Q: The target is a DUF3793 domain-containing protein from Desulfosporosinus: MPEQLYLNDIEHLEELVAWAMNAASQDKKLFLIESLAPLVLGKKPSVLLNVFFENPEEWETFKKLLFQHNALQIRVIRKLNGRLQVMFYHRHLLDSVLRQDPILAFLKALSYPETYSLDNYLCFLQQKIISLEFPDEIGVFLGYPLKDVLGFMGLLPLPYIRTQGWRIYGDEKLSNEIYESCRQARNTMKIIAQKIVLWPPK
The starting design is an 86-residue minibinder: SEAVEAAIDALADEELDILRRRLFSGRSGAGFFGPEPSSASDELRRELYGFDDDDDDEDNPAREPMRRSVSARNLREFARVLVALQ

Predicted structure:
Amino acid sequence: MPEQLYLNDIEHLEELVAWAMNAASQDKKLFLIESLAPLVLGKKPSVLLNVFFENPEEWETFKKLLFQHNALQIRVIRKLNGRLQVMFYHRHLLDSVLRQDPILAFLKALSYPETYSLDNYLCFLQQKIISLEFPDEIGVFLGYPLKDVLGFMGLLPLPYIRTQGWRIYGDEKLSNEIYESCRQARNTMKIIAQKIVLWPPK
Amino acid sequence: SEAVEAAIDALADEELDILRRRLFSGRSGAGFFGPEPSSASDELRRELYGFDDDDDDEDNPAREPMRRSVSARNLREFARVLVALQ
């Protein structure tokens, strides 16, 4: 049900923002929700963040709120300097991105498993991150254009245009659309927060 | 096209080795998210790059064997992608 899913995404974001605004260390939690807004609203397939809550109960509460939406999942990559490095992802959206033939061919050329599954590919990415090998391909998992990743790697002879969230190469149209989509998602989160300040729930 | 497929199939081992070396050149993916003009982008970069500084120069021996195991078939399929995107 596309209409119900859209309404569920907005309501889900509203619940996360409301939780953040009533929690200790409000600024950190609002930044976390802002960073996740493109994912929650279906504009990015994944987001990679380092997460720290001084109160472990708040982390558990946050996860319960996040998982009210059935498609959102997490993968704890590692613990680093007292923080958890966590990939937050939309199971179906990330799966559809990674199944695109050009992206699969690219990842297989980087030694990813011959048999695709989302879990296998996330496990392989995780192993690269843990081995202190920062993967050049990570932009594809995060929903950035393949052309920009390949331009950055020097595998396509595309001119560097500018950095706006990431390094943009060649034709700007798709990259601008993705940037604007994410910016609008974060702005929606800020509007929700402003609404709650002006009209606090009972 | 058929001409592109024939050219891809005709790639010699030397040409595939060049492609393999480019794929595993060892550059950091972190540079993909270069600086933005706002403090919000600085926070995002720090969150994305949250690795311990003590480990930044260590080589990973597993990378070298994994790079060498990539099949010619997979390299040819990726070469088709590069041609198609040009």
């Amino acid at each position: 049900m596309p209409e119900q899913l859209y309404l569920n995404d907005i309501e889900h974001l509203e619940e996360l923002v409301a939780w953040a605004m009533n929690a200790a260390s409000q600024d950190k939690k609002l930044f976390l929700i802002e960073s996740l807004a493109p994912l929650v609203l279906g504009k990015k397939p994944s987001v990679l963040l380092n997460v720290f809550f001084e109160n472990p109960e708040e982390w558990e509460t946050f996860k319960k709120l996040l998982f009210q939406h059935n498609a959102l999942q997490i993968r704890v990559i590692r613990k680093l300097n007292g923080r958890l490095q966590v990939m937050f992802y939309h199971r179906h959206l990330l799966d559809s991105v990674l199944r695109q033939d050009p992206i699969l061919a690219f990842l297989k050329a980087l030694s990813y498993p011959e048999t695709y599954s989302l879990d296998n590919y996330l496990c392989f990415l995780q192993q690269k991150i843990i081995s202190l090998e920062f993967p050049d391909e990570i932009g594809v998992f995060l929903g950035y254009p393949l052309k920009d990743v390949l331009g950055f790697m020097g595998l396509l002879p595309l001119p560097y245009i500018r950095t706006q969230g990431w390094r943009i190469y060649g034709d700007e149209k798709l990259s601008n659309e993705i940037y604007e989509s994410c910016r609008q998602a974060r702005n929606t989160m800020k509007i929700i927060a402003q609404k709650i300040v002006l009209w606090p729930p009972k | 096209s058929e001409a592109v497929e024939a050219a891809i199939d005709a790639l010699a081992d030397e040409e595939l080795d060049i492609l393999r070396r480019r794929l595993f050149s060892g550059r950091s993916g972190a540079g993909f998210f270069g600086p933005e003009p706002s403090s919000a982008s600085d926070e995002l970069r720090r969150e994305l790059y949250g690795f311990d500084d003590d480990d930044d120069d260590e080589d990973n021996p597993a990378r070298e064997p994994m790079r060498r195991s990539v099949s010619a078939r997979n390299l040819r399929e990726f070469a088709r992608v590069l041609v198609a995107l040009q």
How does it sit?

A: All structures and binding effects here are computed, not measured. The binder's loop residues Phe32 and Phe33 lie against target Tyr144 and Trp166. Its third helix meets target Phe31 and Phe134, while its fifth lays Phe78, Leu82 and Leu85 along a nonpolar surface including target Leu150, Leu155 and Leu156. Each design is compared with the reference, the best so far. Changes always refer to the binder.

Q: Are p.Leu23Pro, p.Phe32Met and p.Leu85Ile together expected to increase affinity?

A: No; a large decrease is expected. In the reference, Leu23 touches target Ala109 and Leu110, Phe32 nestles among target aromatics, and Leu85 meets target Leu146 and Leu156. The variant has no reliable pose. Proline may disrupt the second helix, and methionine lacks a flat ring, but their effects cannot be separated.

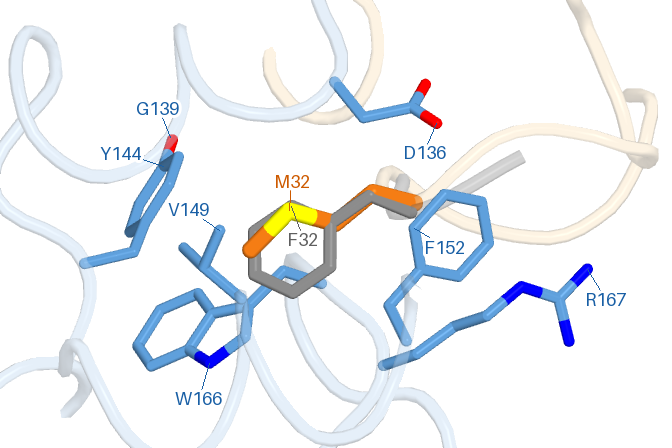
The p.Phe32Met change near target Tyr144, Phe152 and Trp166, with the old side chain gray, the new one orange and target residues blue. The close-ups each come from a single predicted structure, whose polar contacts are dashed; some don't hold up in repeat predictions, and the text doesn't count them.

Q: With p.Leu75Phe and p.Leu85Ala, would binding get stronger?

A: No, it is predicted to weaken sharply. In the fifth helix, Leu75 only grazes target Ala109, whereas Leu85 rests on target Leu146 and Leu156. Alanine probably leaves that surface uncovered, though no dependable pose emerges to confirm it.

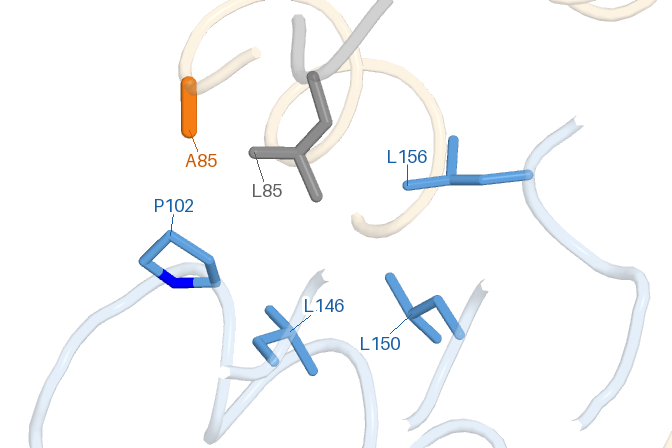
The p.Leu85Ala change, overlaid on the earlier pose, near target Leu146, Leu150 and Leu156.

Q: Is a design with p.Val70Leu and p.Asn74Phe likely to gain or lose affinity?

A: It is predicted to lose a great deal. Loop residue Val70 fits against target Ala109 and Ser111, and Asn74 hydrogen-bonds to target Glu114. Phenylalanine cannot make that bond, and both replacements are bulkier, but their placement is uncertain.

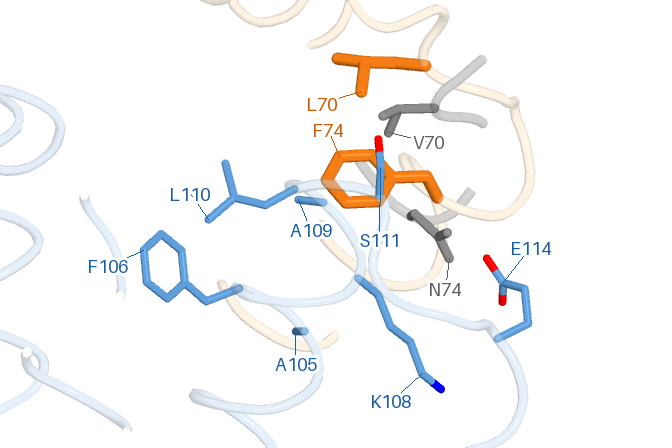
The p.Val70Leu and p.Asn74Phe changes, overlaid on the earlier pose, near target Ala109, Ser111 and Glu114.

Q: Assume p.Glu47Gln, p.Gly50Asp and p.Gln86Pro are introduced. Is binding predicted to drop?

A: Yes, it is predicted to drop. In the third helix, Gln47 keeps the contact with target Phe31 and adds backbone bonding to target Asn50, while Asp50 gains a salt bridge with target Arg83. However, the binder's tail leaves target Pro157, and its Phe51 and Leu85 lose packing, which may outweigh those gains.

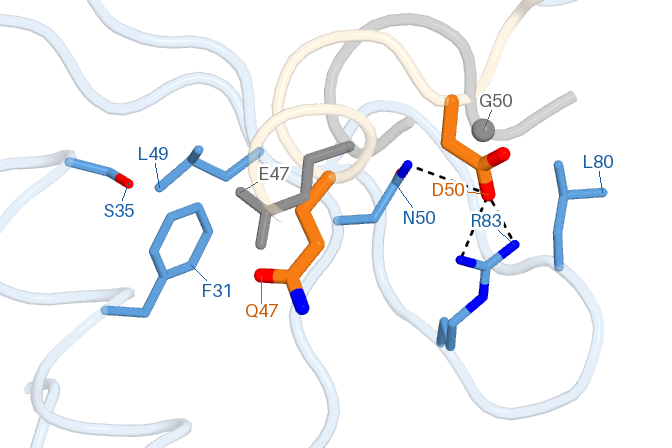
The p.Glu47Gln and p.Gly50Asp changes near target Phe31, Asn50 and Arg83.

Q: What consequence do p.Gly34Trp and p.Phe78Ile have?

A: Predicted binding becomes much weaker. Gly34 skims target Thr163 and Arg167, while Phe78 spans target Ala105, Phe106, Ala109, Leu150 and Leu155. Tryptophan could crowd the loop and isoleucine could underfill the patch; the pose is too uncertain to tell.

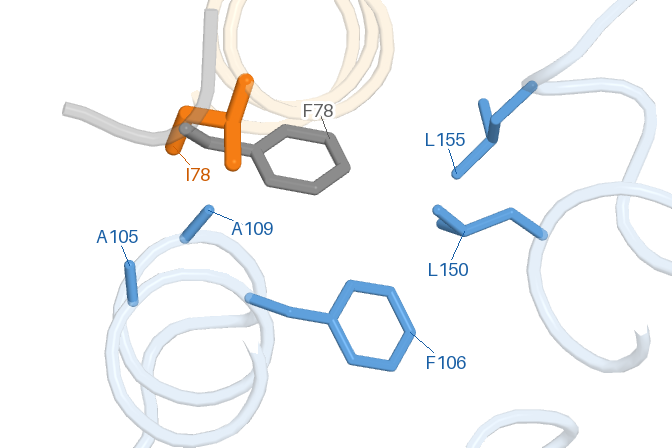
The p.Phe78Ile change near target Phe106, Ala109, Leu150 and Leu155.

Q: Are p.Glu36Arg and p.Leu48Lys expected to raise affinity?

A: No; essentially no change is expected. Both original residues make only glancing contact. Arg36 finds no lasting partner, and Lys48 leans on target Leu49. Elsewhere, a salt bridge from binder Arg68 to target Glu133 may offset scattered losses.

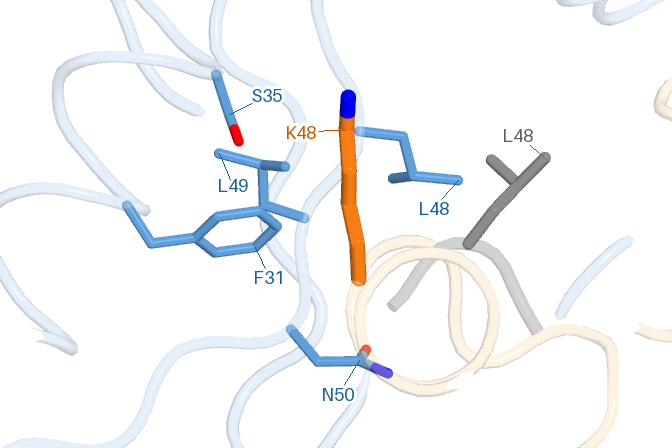
The p.Leu48Lys change near target Phe31, Leu48 and Leu49, with the old binder overlaid on the new pose.

Q: If the binder carries p.Phe32Glu and p.Phe51Ile, does it bind more strongly?

A: No, far weaker binding is predicted. Phe32 gives up its aromatic pocket and backbone bond to target Arg167, and Phe51 gives up target Arg78, Ile129 and Phe134. Neither replacement holds a contact, and the binder shifts. Glutamate probably suits a largely nonpolar pocket beside target Asp148 poorly.

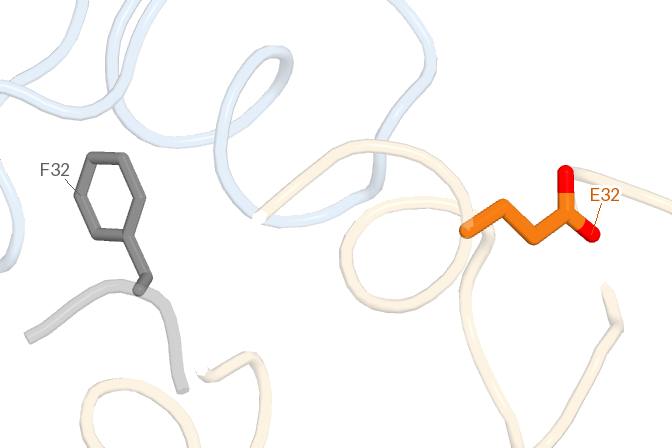
The p.Phe32Glu change, with the old binder overlaid on the new pose and no target residue close enough to draw.

Q: Is affinity likely to rise or fall with p.Leu48Phe and p.Leu85Tyr?

A: It is predicted to rise, so this design becomes the reference. Where Leu48 hardly reached the target, Phe48 lies against target Lys28, Phe31 and Leu32 and bonds through its backbone to target Asn50. Tyr85 retains target Leu156 and reaches target Lys147 and Leu150. Both rings plausibly bury more nonpolar surface.

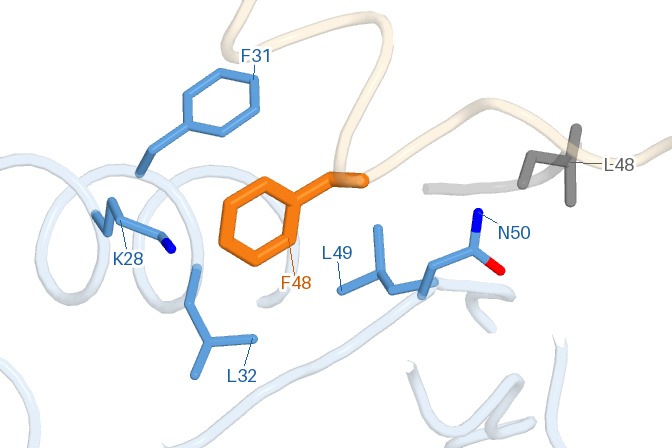
The p.Leu48Phe change near target Lys28, Phe31, Leu32 and Asn50, with the old binder overlaid on the new pose.

Q: Assume p.Ala12Ser and p.Met66Leu are added. Does predicted binding drop?

A: No, it is predicted to rise, and both carry forward. Position 12 stays off the interface. In the fourth helix, Leu66 keeps methionine's packing and backbone bond at target Ser111 and adds target Phe124, which Met66 misses in the previous reference. Binder Leu23 and Arg27 also gain contacts, so the cause may be indirect.

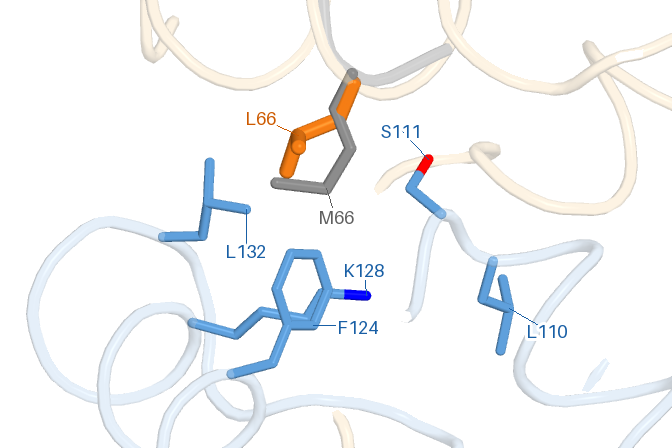
The p.Met66Leu change near target Ser111 and Phe124.

Q: What follows from p.Leu23Val, p.Phe51Tyr and p.Ala62Gly?

A: Modelled binding becomes weaker. The shorter Val23 loses target Phe106 and Ala109. Tyr51 keeps target Leu48 and Phe134, trading a bond to target Arg78 for one to the backbone of target Leu48. Gly62 loses a faint contact and may loosen the fourth helix, where neighboring contacts also disappear.

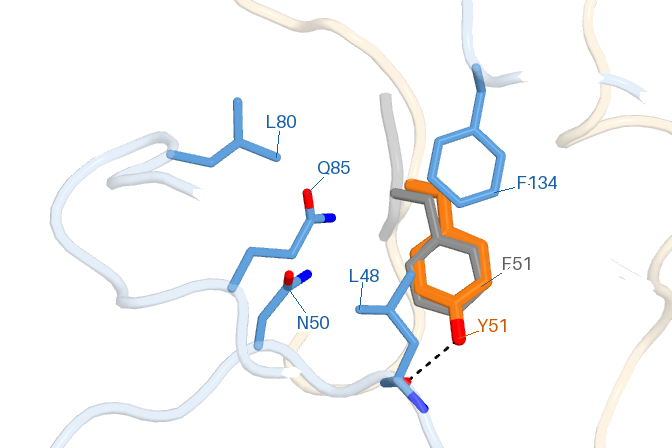
The p.Phe51Tyr change near target Leu48 and Phe134.

Q: Are p.Ser28Lys and p.Tyr85Met expected to increase affinity?

A: No; about the same affinity is expected. Loop residue Ser28 only brushes the target, and Lys28 makes no stable contact. Met85 covers target Leu146, Lys147, Leu150 and Leu156, as Tyr85 does here, suggesting that reach matters more than a ring. The reference keeps tyrosine.

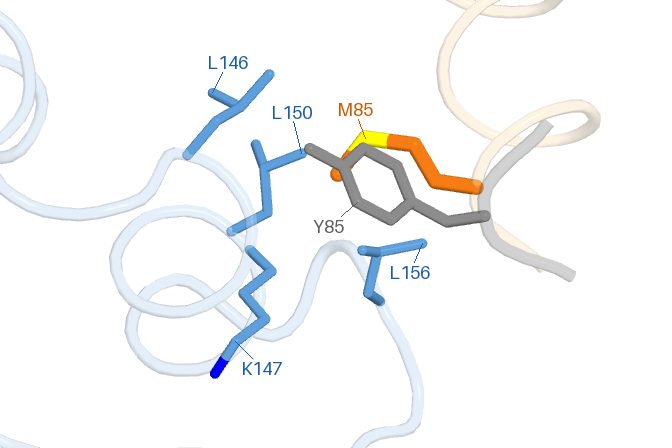
The p.Tyr85Met change near target Leu146, Lys147, Leu150 and Leu156.

Q: Would p.Leu19Asn and p.Leu66Phe strengthen binding?

A: No, it is predicted to weaken greatly. Asn19 loses leucine's light touch on target Leu155. Phe66 keeps target Phe124 but moves toward target Lys128 and Leu132, abandoning the bond to target Ser111. The ring may be too bulky, or polar Asn19 may unsettle the second helix.

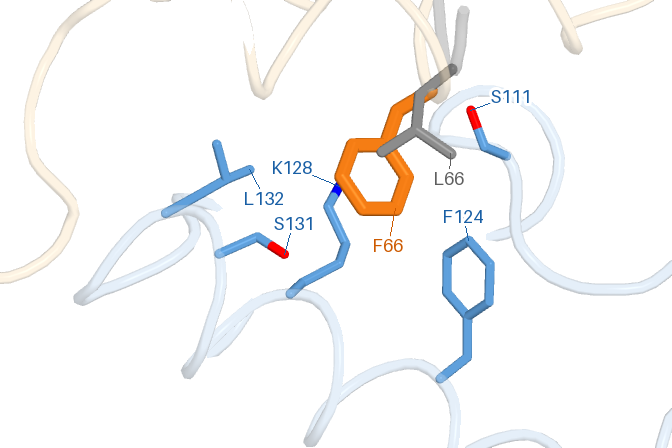
The p.Leu66Phe change near target Ser111, Phe124, Lys128 and Leu132.

Q: Is a design with p.Tyr49Phe and p.Phe78Val likely to gain or lose affinity?

A: A large loss is predicted. Phe49 still lies against target Phe31 and Leu49 but lacks the hydroxyl that bonds to target Ser35. Val78 no longer reaches target Leu150 or Leu155. Like the Ile78 design, this suggests the patch needs a large side chain, though neither isolates that change.

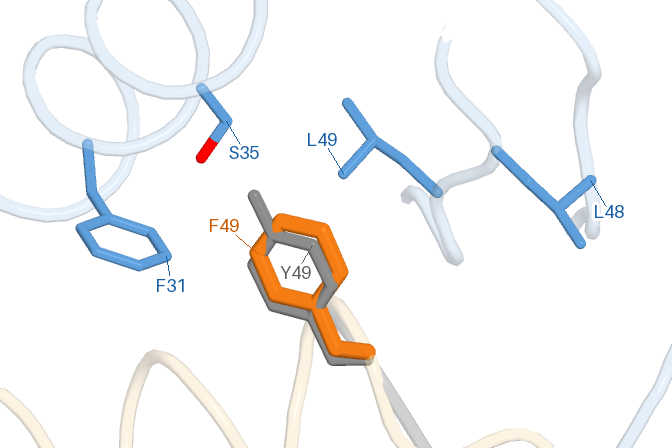
The p.Tyr49Phe change near target Phe31, Ser35 and Leu49.

Q: Assume p.Ser25Arg, p.Phe51Trp and p.Asp52Glu are introduced. Is binding predicted to drop?

A: No, it is predicted to rise, and all three enter the reference. Loop position 25, previously unengaged, now forms a salt bridge with target Asp136. Trp51 keeps target Leu48 and Phe134 and hydrogen-bonds to that leucine's backbone, while position 52 stays free. Tyr51 makes such a bond in a design predicted to be weaker, so the bond alone guarantees nothing.

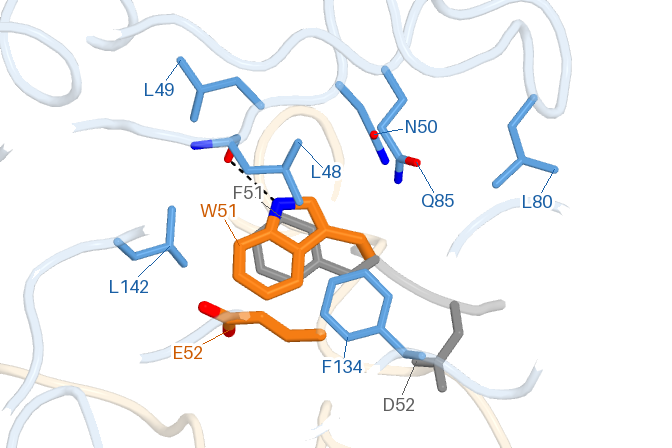
The p.Phe51Trp and p.Asp52Glu changes near target Leu48, Asn50 and Phe134.

Q: What consequence do p.Trp51Leu and p.Val81Ala have?

A: Predicted binding becomes weaker. Leu51 keeps target Phe134 but loses both packing and bonding at target Leu48, probably because it is smaller and has no side-chain donor. Ala81 still touches target Pro102, though its reduced bulk may contribute.

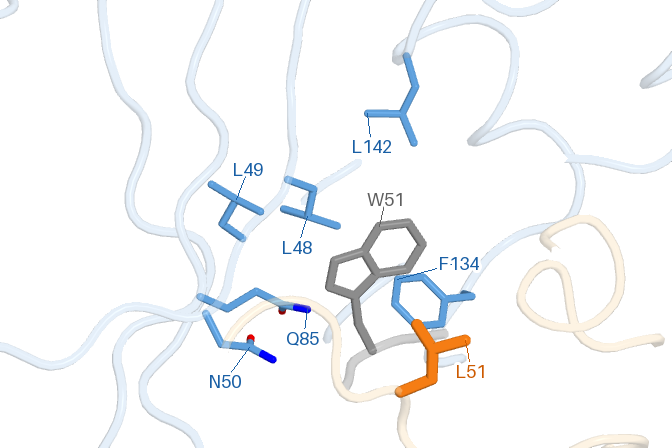
The p.Trp51Leu change near target Leu48 and Phe134.

Q: Which design is best overall?

A: The one combining p.Ala12Ser, p.Ser25Arg, p.Leu48Phe, p.Phe51Trp, p.Asp52Glu, p.Met66Leu and p.Leu85Tyr. It has a confidently modelled interface and is predicted to bind far better than the start.
Its sequence is: SEAVEAAIDALSDEELDILRRRLFRGRSGAGFFGPEPSSASDELRREFYGWEDDDDDEDNPAREPLRRSVSARNLREFARVLVAYQ

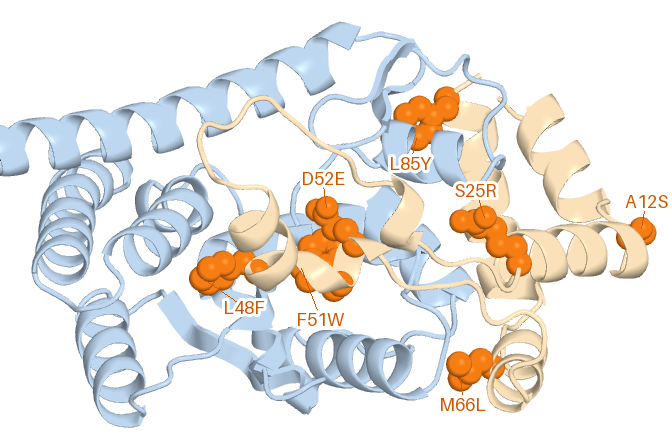
The final complex, with the target pale blue, the binder pale orange and side chains differing from the start as orange spheres.

Q: What does this target want from a binder?

A: Since changes come in groups, each preference is an inference. The predictions favor aromatic anchors: Phe32 in the pocket around target Trp166, Phe48 against target Phe31, Trp51 between target Leu48 and Phe134, and Phe78 across target Phe106 and Leu150. They also favor leucine at binder positions 23 and 66, and a long, mostly nonpolar side chain such as tyrosine or methionine at 85.

Around that core, they favor matched polar partners: Arg25 with target Asp136, Tyr49 with target Ser35, and Asn74 with target Glu114. They weigh against shrinking the anchors, putting charge at 32, placing proline or glycine in contacting helices, and adding bulk at 34, 66, 70 or 74.